A lysine on a loop of the target, a CoA-binding domain protein from Pseudodesulfovibrio, stood out in the starting model, where it lay surrounded by acidic, aromatic and aliphatic side chains of a 114-residue nanobody. All structures and binding outcomes described here were computed, and none was measured.

Target sequence: MQYSDKELIALLNKVKTIAIVGAVDKPNRPVNGVAREMIAMGYNIIPVHPNRKDVWGLKTYKSIKEIPIPVDIIDVFRHADACPLHAQEALEMSPSPGCFWMQSGISSSEARDILHKSGITVVENRCLKVELRRLGMRQ

Starting nanobody: QVQLVESGGGLVQVGGSLRLSCVVSGSIDPHYVMGWYRQAPGKRREMVADIRSSGKTDYAGSVKGRFTISRDNAKKTSYLQMNNVKPEDTGVYYCRLQTRRLYWGQGTQVTVSS

This is the structural model for those sequences.
Amino acid sequence: MQYSDKELIALLNKVKTIAIVGAVDKPNRPVNGVAREMIAMGYNIIPVHPNRKDVWGLKTYKSIKEIPIPVDIIDVFRHADACPLHAQEALEMSPSPGCFWMQSGISSSEARDILHKSGITVVENRCLKVELRRLGMRQ
Amino acid sequence: QVQLVESGGGLVQVGGSLRLSCVVSGSIDPHYVMGWYRQAPGKRREMVADIRSSGKTDYAGSVKGRFTISRDNAKKTSYLQMNNVKPEDTGVYYCRLQTRRLYWGQGTQVTVSS
């Protein structure tokens, strides 16, 4: 899925709350560096992991369906074959998230098809942090 | 703008009790998680307890049965009742409000002495 800078700015300008699926705070994991930078940029980061607690010193939920506040972006750092499950979970959230974002190297046509016509914007194979910085977004 | 002000911290003997309060100034979104985190020296900040706008509560395993979170919606205040405190409960306790934005209090010290 390709988006112009204008479309990305429109999507990202109102983002405050980002749920990170696959949240691991080990120094050698890309999700750790990306998340810490987005926290430093002022975003409300919600870690999601089935077995971890207090990731980045933050309340960590077992699934995105358990998050009790509205979420703007579901930011996925999971292998592509897990993405359809999380896409289905996103459909079950109330209110719906604004965006389902699959990080660099992650694409899933099945996840995209699940979210087709849902009103949830699907982004694939991009780093959310890089796009936020490149487009001058700040919280 | 939203601000969080903690009170009630201090020195407490092992086995004793202490009650922390957190007052929210400003408007609170109807969907929120309000609660308490703590940080001991040299350790990461950890969740202690929280309460959702629905009234549902959650507790860290280490404080279950000893600590109780509650709220007074009219006063926009959350309370953390700490009973049967242990030395490992020592740390800075932070009030936390998560809505579409995340707000932290400045922290209040709790010190458990023998």

Numbering ran sequentially along each chain, with no antibody scheme. The lysine, target K59, formed salt bridges with binder D50 and D58 in CDR2 and lay against framework residues Y37 and M47. CDR1 covered the target's P68, I69 and P70, while CDR3 ran beside its strand residues T17 and N44. Each trial was made on the baseline, meaning the best design so far.

Trial 1 changed T to L at position 99 in CDR3, where the threonine's backbone had hydrogen-bonded to target N44. Carrying this substitution, the binder was predicted to attach far less firmly, and it was dropped. No reliable bound arrangement emerged. Leucine has the same backbone groups, so the small, polar threonine side chain may have mattered for shaping the loop.

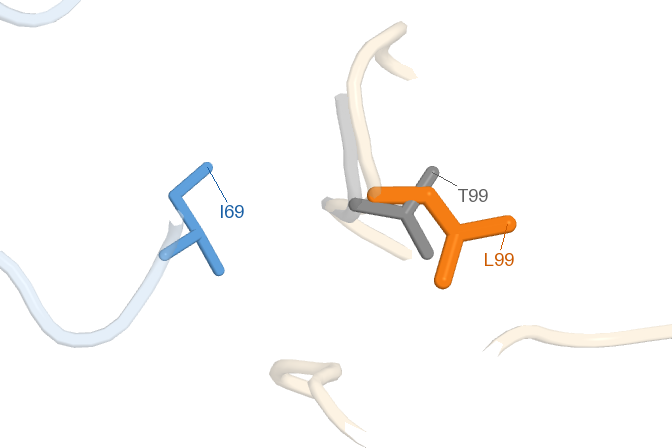
T to L at position 99, overlaid on the baseline pose near target I69, with the old side chain gray, the new one orange and the target blue. Throughout, dashed lines are the polar contacts of just the one model drawn; only those that persist from model to model count as bonds in the text.

Trial 2 paired V to I at position 33 in CDR1 with R to G at position 101 in CDR3. The valine had rested on target P68; the arginine had lain against target K16 and hydrogen-bonded to Q139. The computed call was that binding fell sharply, so the baseline stood. The variant could not be placed with confidence. Crowding by isoleucine and loop flexibility from glycine were both plausible causes.

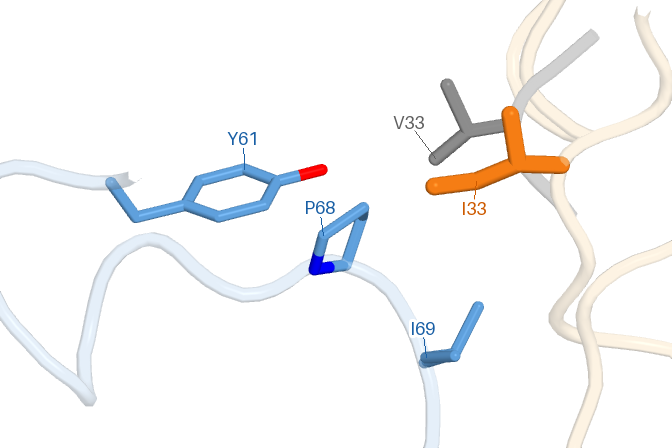
V to I at position 33, with target Y61, P68 and I69.

Trial 3 combined D to W at position 58, Q to S at position 98 and T to R at position 99. The aspartate had paired with target K59, both CDR3 residues had hydrogen-bonded to target N44, and the glutamine had also touched target I69. Grafting these onto the baseline greatly loosened its predicted grip, and none was kept. The pose was uncertain, and the loss could have arisen in either CDR2 or CDR3.

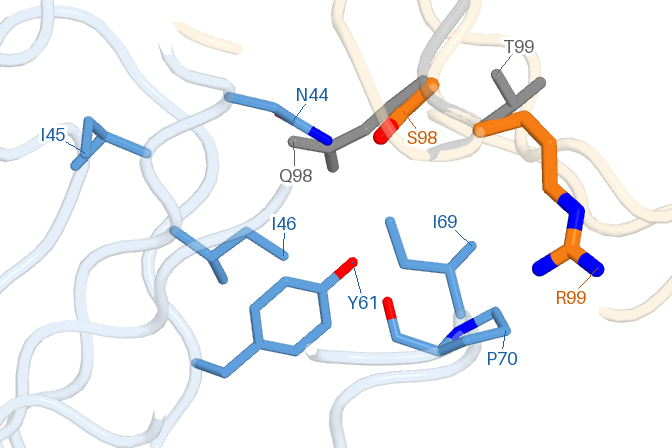
Q to S at position 98 and T to R at position 99, overlaid on the baseline pose near target N44, Y61 and I69.

Trial 4 made D to S at position 58, R to G at position 100 and R to D at position 101. Binder D58 had bridged to target K59, and both arginines had touched target K16. Binder R100 had also formed a salt bridge with target D72 and hydrogen bonds with K14, T17 and N44. The variant was expected to hold far more weakly and was discarded. It found no convincing pose, perhaps because charge pairing was removed in separate parts of the site.

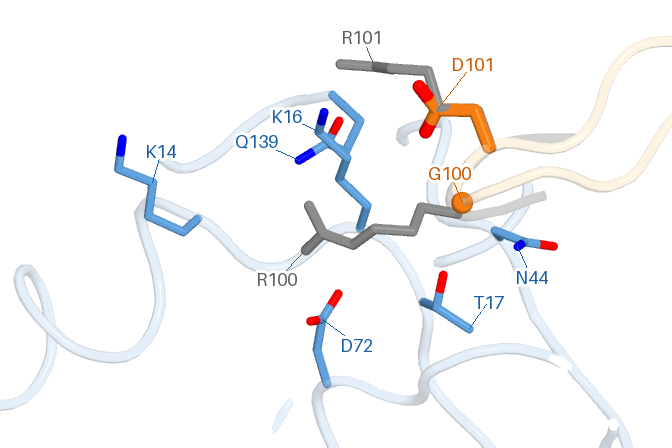
R to G at position 100 and R to D at position 101, overlaid on the baseline pose near target K16, D72 and Q139.

Trial 5 joined H to N at position 31 with D to Y at position 58. The CDR1 histidine had sat against target I69 and P70, and the aspartate opposite target K59. Predicted binding went steeply down, and the baseline stayed. No dependable contacts could be read. Tyrosine cannot supply aspartate's charge, which may have explained the loss, although the histidine's share was unknown.

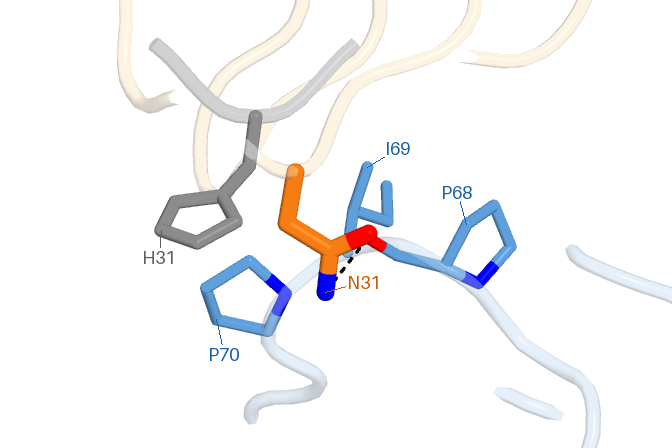
H to N at position 31, with target P68, I69 and P70.

Trial 6 introduced R to K at position 52, R to Y at position 100 and L to H at position 102. Binder R52 in CDR2 had touched target P68 and hydrogen-bonded to the E66 backbone. In CDR3, R100 had paired with target D72, and L102 had grazed target N44 and L58. Adding these substitutions severely weakened the modelled grip, and they were set aside. The placement was unresolved, with the missing bridge to target D72 one possible cause among several.

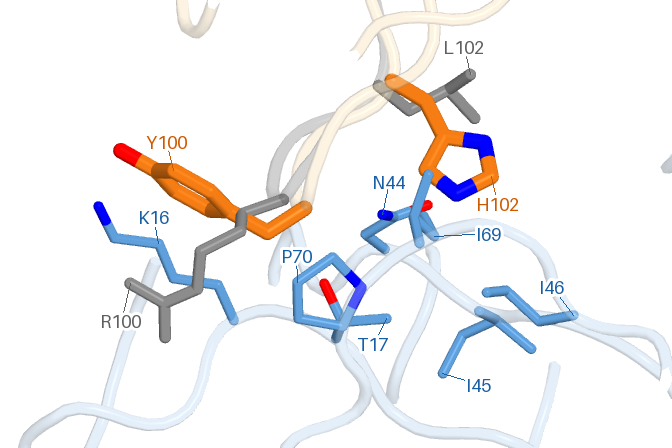
R to Y at position 100 and L to H at position 102, overlaid on the baseline pose near target K16, T17 and N44.

Trial 7 altered CDR3 with R to W at position 96, Q to V at position 98 and T to N at position 99. The arginine had only brushed target K59, while the others had hydrogen-bonded to target N44. With these substitutions the binder was predicted to attach much less firmly, so the baseline held. No clear pose formed. Valine lacks glutamine's hydrogen-bonding amide, but any of the substitutions might have distorted the loop.

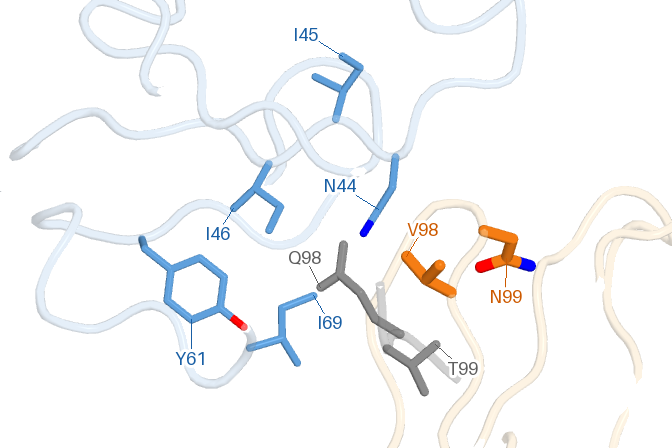
Q to V at position 98 and T to N at position 99, with target N44, Y61 and I69.

Trial 8 changed only D to T at position 58, replacing a salt-bridge partner of target K59. The call was a large drop in predicted binding, and the aspartate was retained. The complex had no trustworthy geometry. This trial isolated the position and suggested that its negative charge mattered, in keeping with the earlier variants bearing neutral tryptophan, serine or tyrosine there.

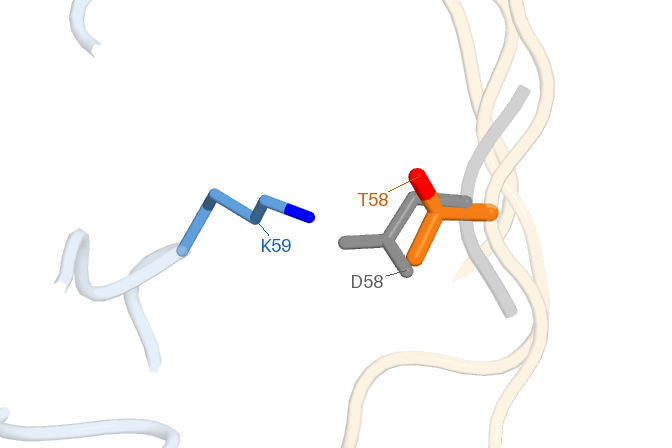
D to T at position 58, with target K59.

Trial 9 tested Q to W at position 98. The glutamine had hydrogen-bonded to target N44 while fitting against both N44 and I69. Placing tryptophan on the baseline loosened its computed grip drastically, and it was rejected. The binder took up no definite position. Since variants with the smaller serine and valine had also fared poorly, glutamine's reach and amide group seemed a better explanation than size alone.

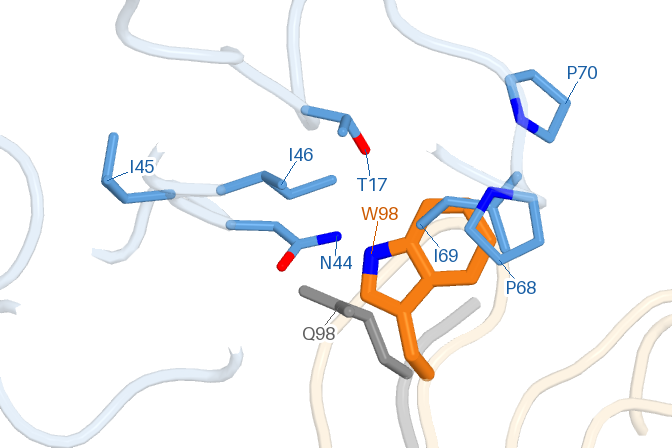
Q to W at position 98, overlaid on the baseline pose near target N44, I69 and P70.

Trial 10 made P to R at position 30, a CDR1 site with no consistent target contact. Carrying arginine, the binder was predicted to attach more firmly, and this became the baseline. The arginine made no lasting contact either, so the contacts did not explain the gain. Releasing proline's backbone restriction may have let CDR1 settle more comfortably.

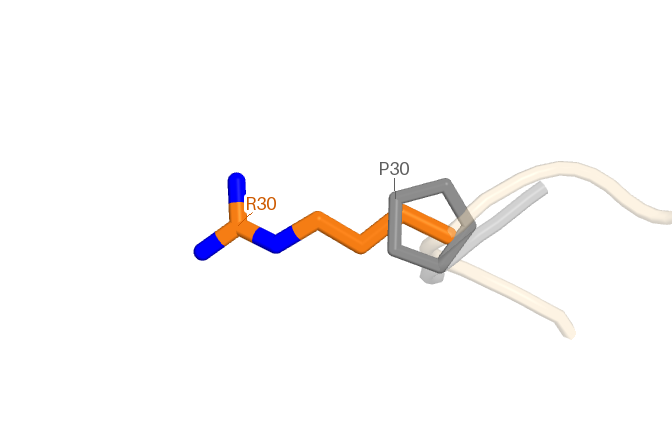
P to R at position 30, with no target residue near enough to be drawn.

Trial 11 applied R to Y at position 100 and L to H at position 102. The arginine had bridged to target D72, leaned on K16 and bonded through its backbone to T17 and N44; the leucine had skimmed target N44 and L58. Computed binding was far down, and neither was kept. The pose was indeterminate even with binder R52 intact, so this pair was enough to do the damage, possibly through the lost salt bridge.

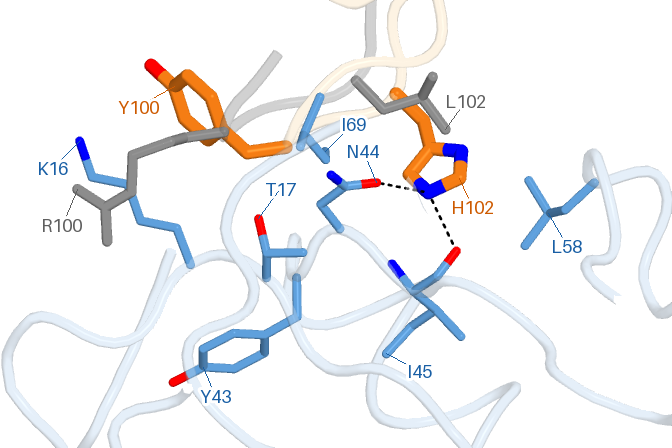
R to Y at position 100 and L to H at position 102, with target K16, T17, N44 and L58.

Trial 12 combined H to M at position 31, T to I at position 99 and R to Q at position 100. On the target, the histidine had touched I69 and P70, the threonine had bonded to N44, and the arginine had paired with D72. Grafting these on greatly weakened the predicted hold, leaving the baseline in place. No credible complex resulted. The loss echoed other substitutions at binder positions 99 and 100, but could not be assigned to any one site.

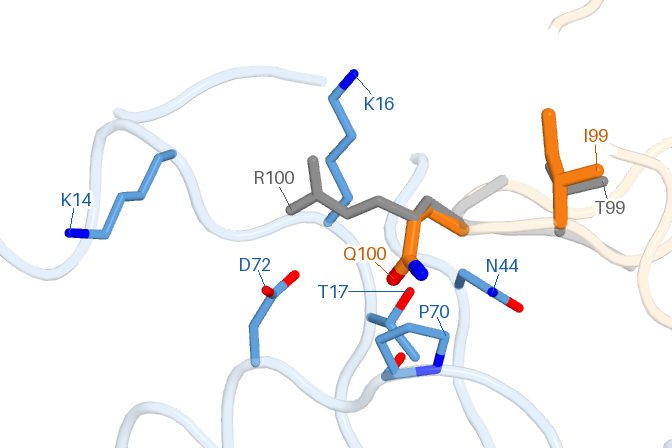
R to Q at position 100 and T to I at position 99, overlaid on the baseline pose near target K16, N44 and D72.

Trial 13 paired M to I at position 34 with L to G at position 102. The CDR1 methionine had made no persistent contact, and the leucine only glancing ones with target N44 and L58. This binder was predicted to attach far more firmly and became the baseline. The isoleucine still had no regular partner, and the glycine just reached target N44. Elsewhere, framework R44 gained a hydrogen bond to the target's K53 backbone and contact with D54, and framework R45 bonded to the target's G57 backbone. Binder H31 eased off target I69, and binder Q98 lost its packing against target N44 and I69. The nanobody may have tilted toward its framework face, though neither substitution could be credited alone.

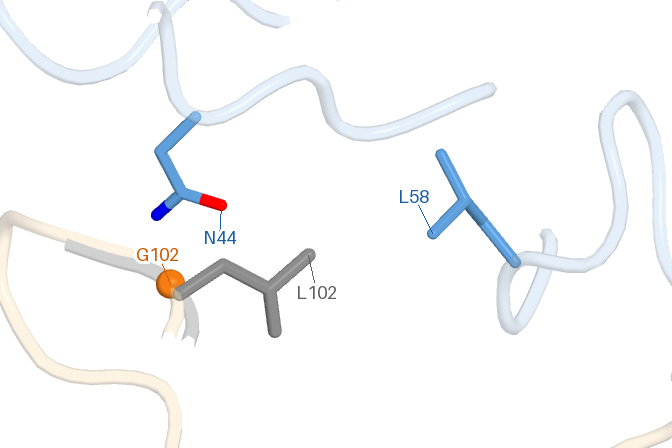
L to G at position 102, with target N44 and L58.

Trial 14 changed Y to V at position 32 in CDR1, where the tyrosine had lightly touched target I69. The modelled call was that binding dropped steeply, so tyrosine stayed. No reliable pose remained. So slight a contact hardly explained the loss, and the aromatic ring may instead have supported the loop's shape.

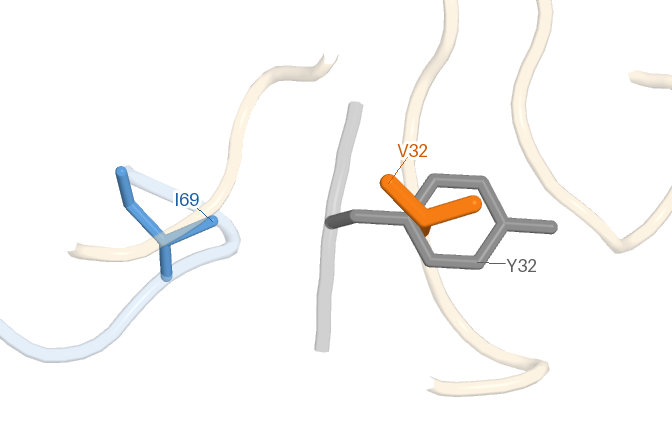
Y to V at position 32, with target I69.

Trial 15 brought together H to I at position 31, R to K at position 101 and G to S at position 102. The histidine had grazed target P68 through P70, the arginine had met target K16 and Q139, and the glycine had brushed target N44. Grafting these onto the baseline improved its predicted grip, and all were carried forward. The isoleucine made no sustained contact, the lysine kept target K16 but not Q139, and the serine settled against target N44. Binder Y32 now lay on target I69 and P70, and binder V33 reached I69. Hydrogen bonds from binder T99 to target N44 and from binder R100 to target K14 disappeared, as did the close approach of positive charges to target K16. Closer CDR1 packing and reduced repulsion may have outweighed the lost bonds.

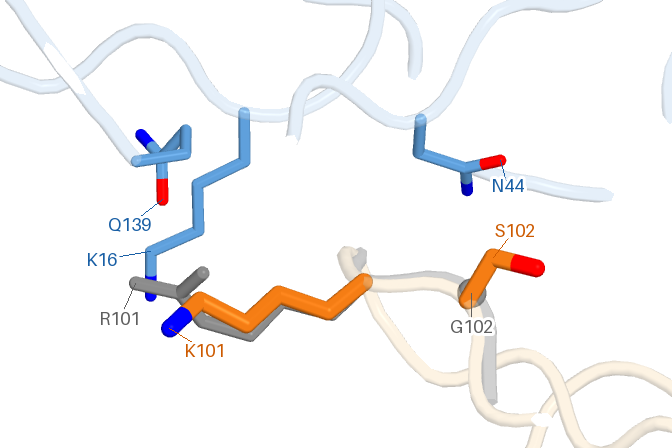
R to K at position 101 and G to S at position 102, with target K16, N44 and Q139.

Trial 16 made Y to E at position 32 and V to S at position 33, whose side chains had together covered target P68, I69 and P70. Carrying both, the binder was expected to attach far less firmly, and they were dropped. Its position could not be established. Charged and small polar side chains were probably poor partners for this nonpolar patch.

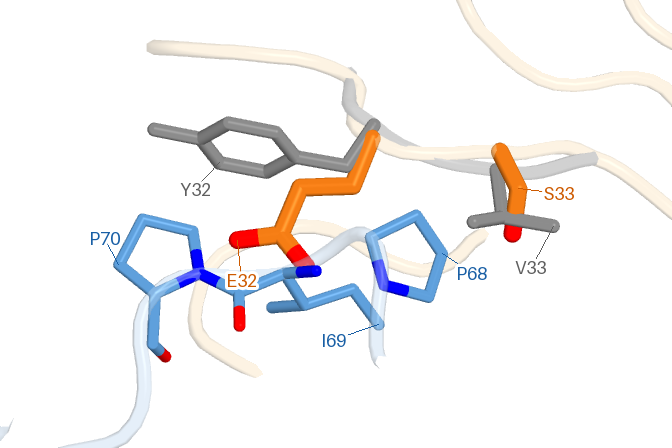
Y to E at position 32 and V to S at position 33, overlaid on the baseline pose near target P68, I69 and P70.

Trial 17 tested K to R at position 101, where the lysine had rested against target K16. Predicted binding was about flat, and the baseline was kept. Arginine touched target K16 and regained the hydrogen bond to target Q139, but brought its charge close to K16 again. These effects may have cancelled, and lysine alone seemed unlikely to explain the gain in trial 15.

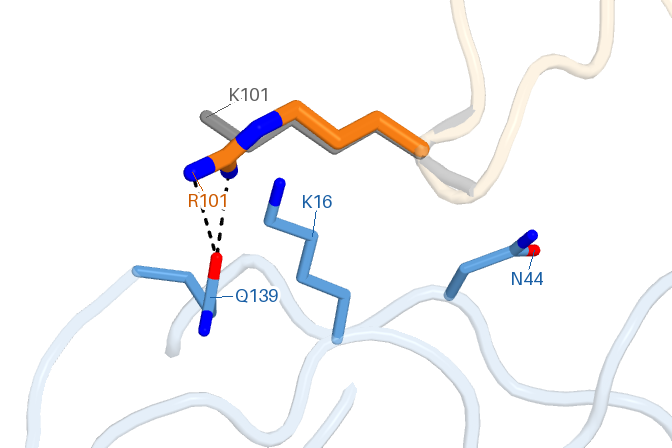
K to R at position 101, with target K16, N44 and Q139.

The best design overall came from trial 15, with a confidently modelled interface and predicted binding far better than at the start. It carried P to R at position 30, H to I at position 31, M to I at position 34, R to K at position 101 and L to S at position 102.

Final nanobody: QVQLVESGGGLVQVGGSLRLSCVVSGSIDRIYVIGWYRQAPGKRREMVADIRSSGKTDYAGSVKGRFTISRDNAKKTSYLQMNNVKPEDTGVYYCRLQTRKSYWGQGTQVTVSS

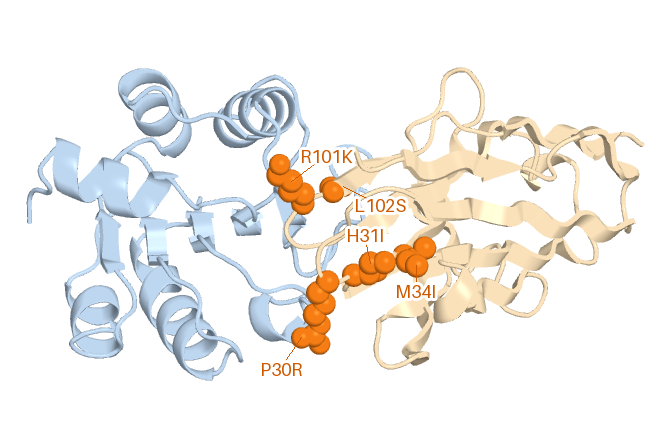
The final complex, with the target pale blue, the binder pale orange and side chains that differ from the start as orange spheres.

The predictions favored a binder that met target K59 with acidic side chains at positions 50 and 58, although only 58 was tested. They favored an aromatic Y32 and a compact, nonpolar V33 over the target's P68 to P70 patch. In CDR3 they favored glutamine at 98 to bond with target N44, threonine at 99, and arginine at 100 to pair with target D72, though that arginine was never changed alone. Either lysine or arginine served at 101, and the improved designs had arginine in place of proline at 30, later joined by isoleucine at 34 and a small residue at 102. Binder framework residues Y37, R44, R45, M47 and W104, never varied, lined the target's K53 to K59 loop. The predictions argued against neutralizing binder position 58, putting bulky hydrophobic residues at 98 or 99, or removing the ring at 32, and, less certainly, against giving up the positive charge at 100 or 101.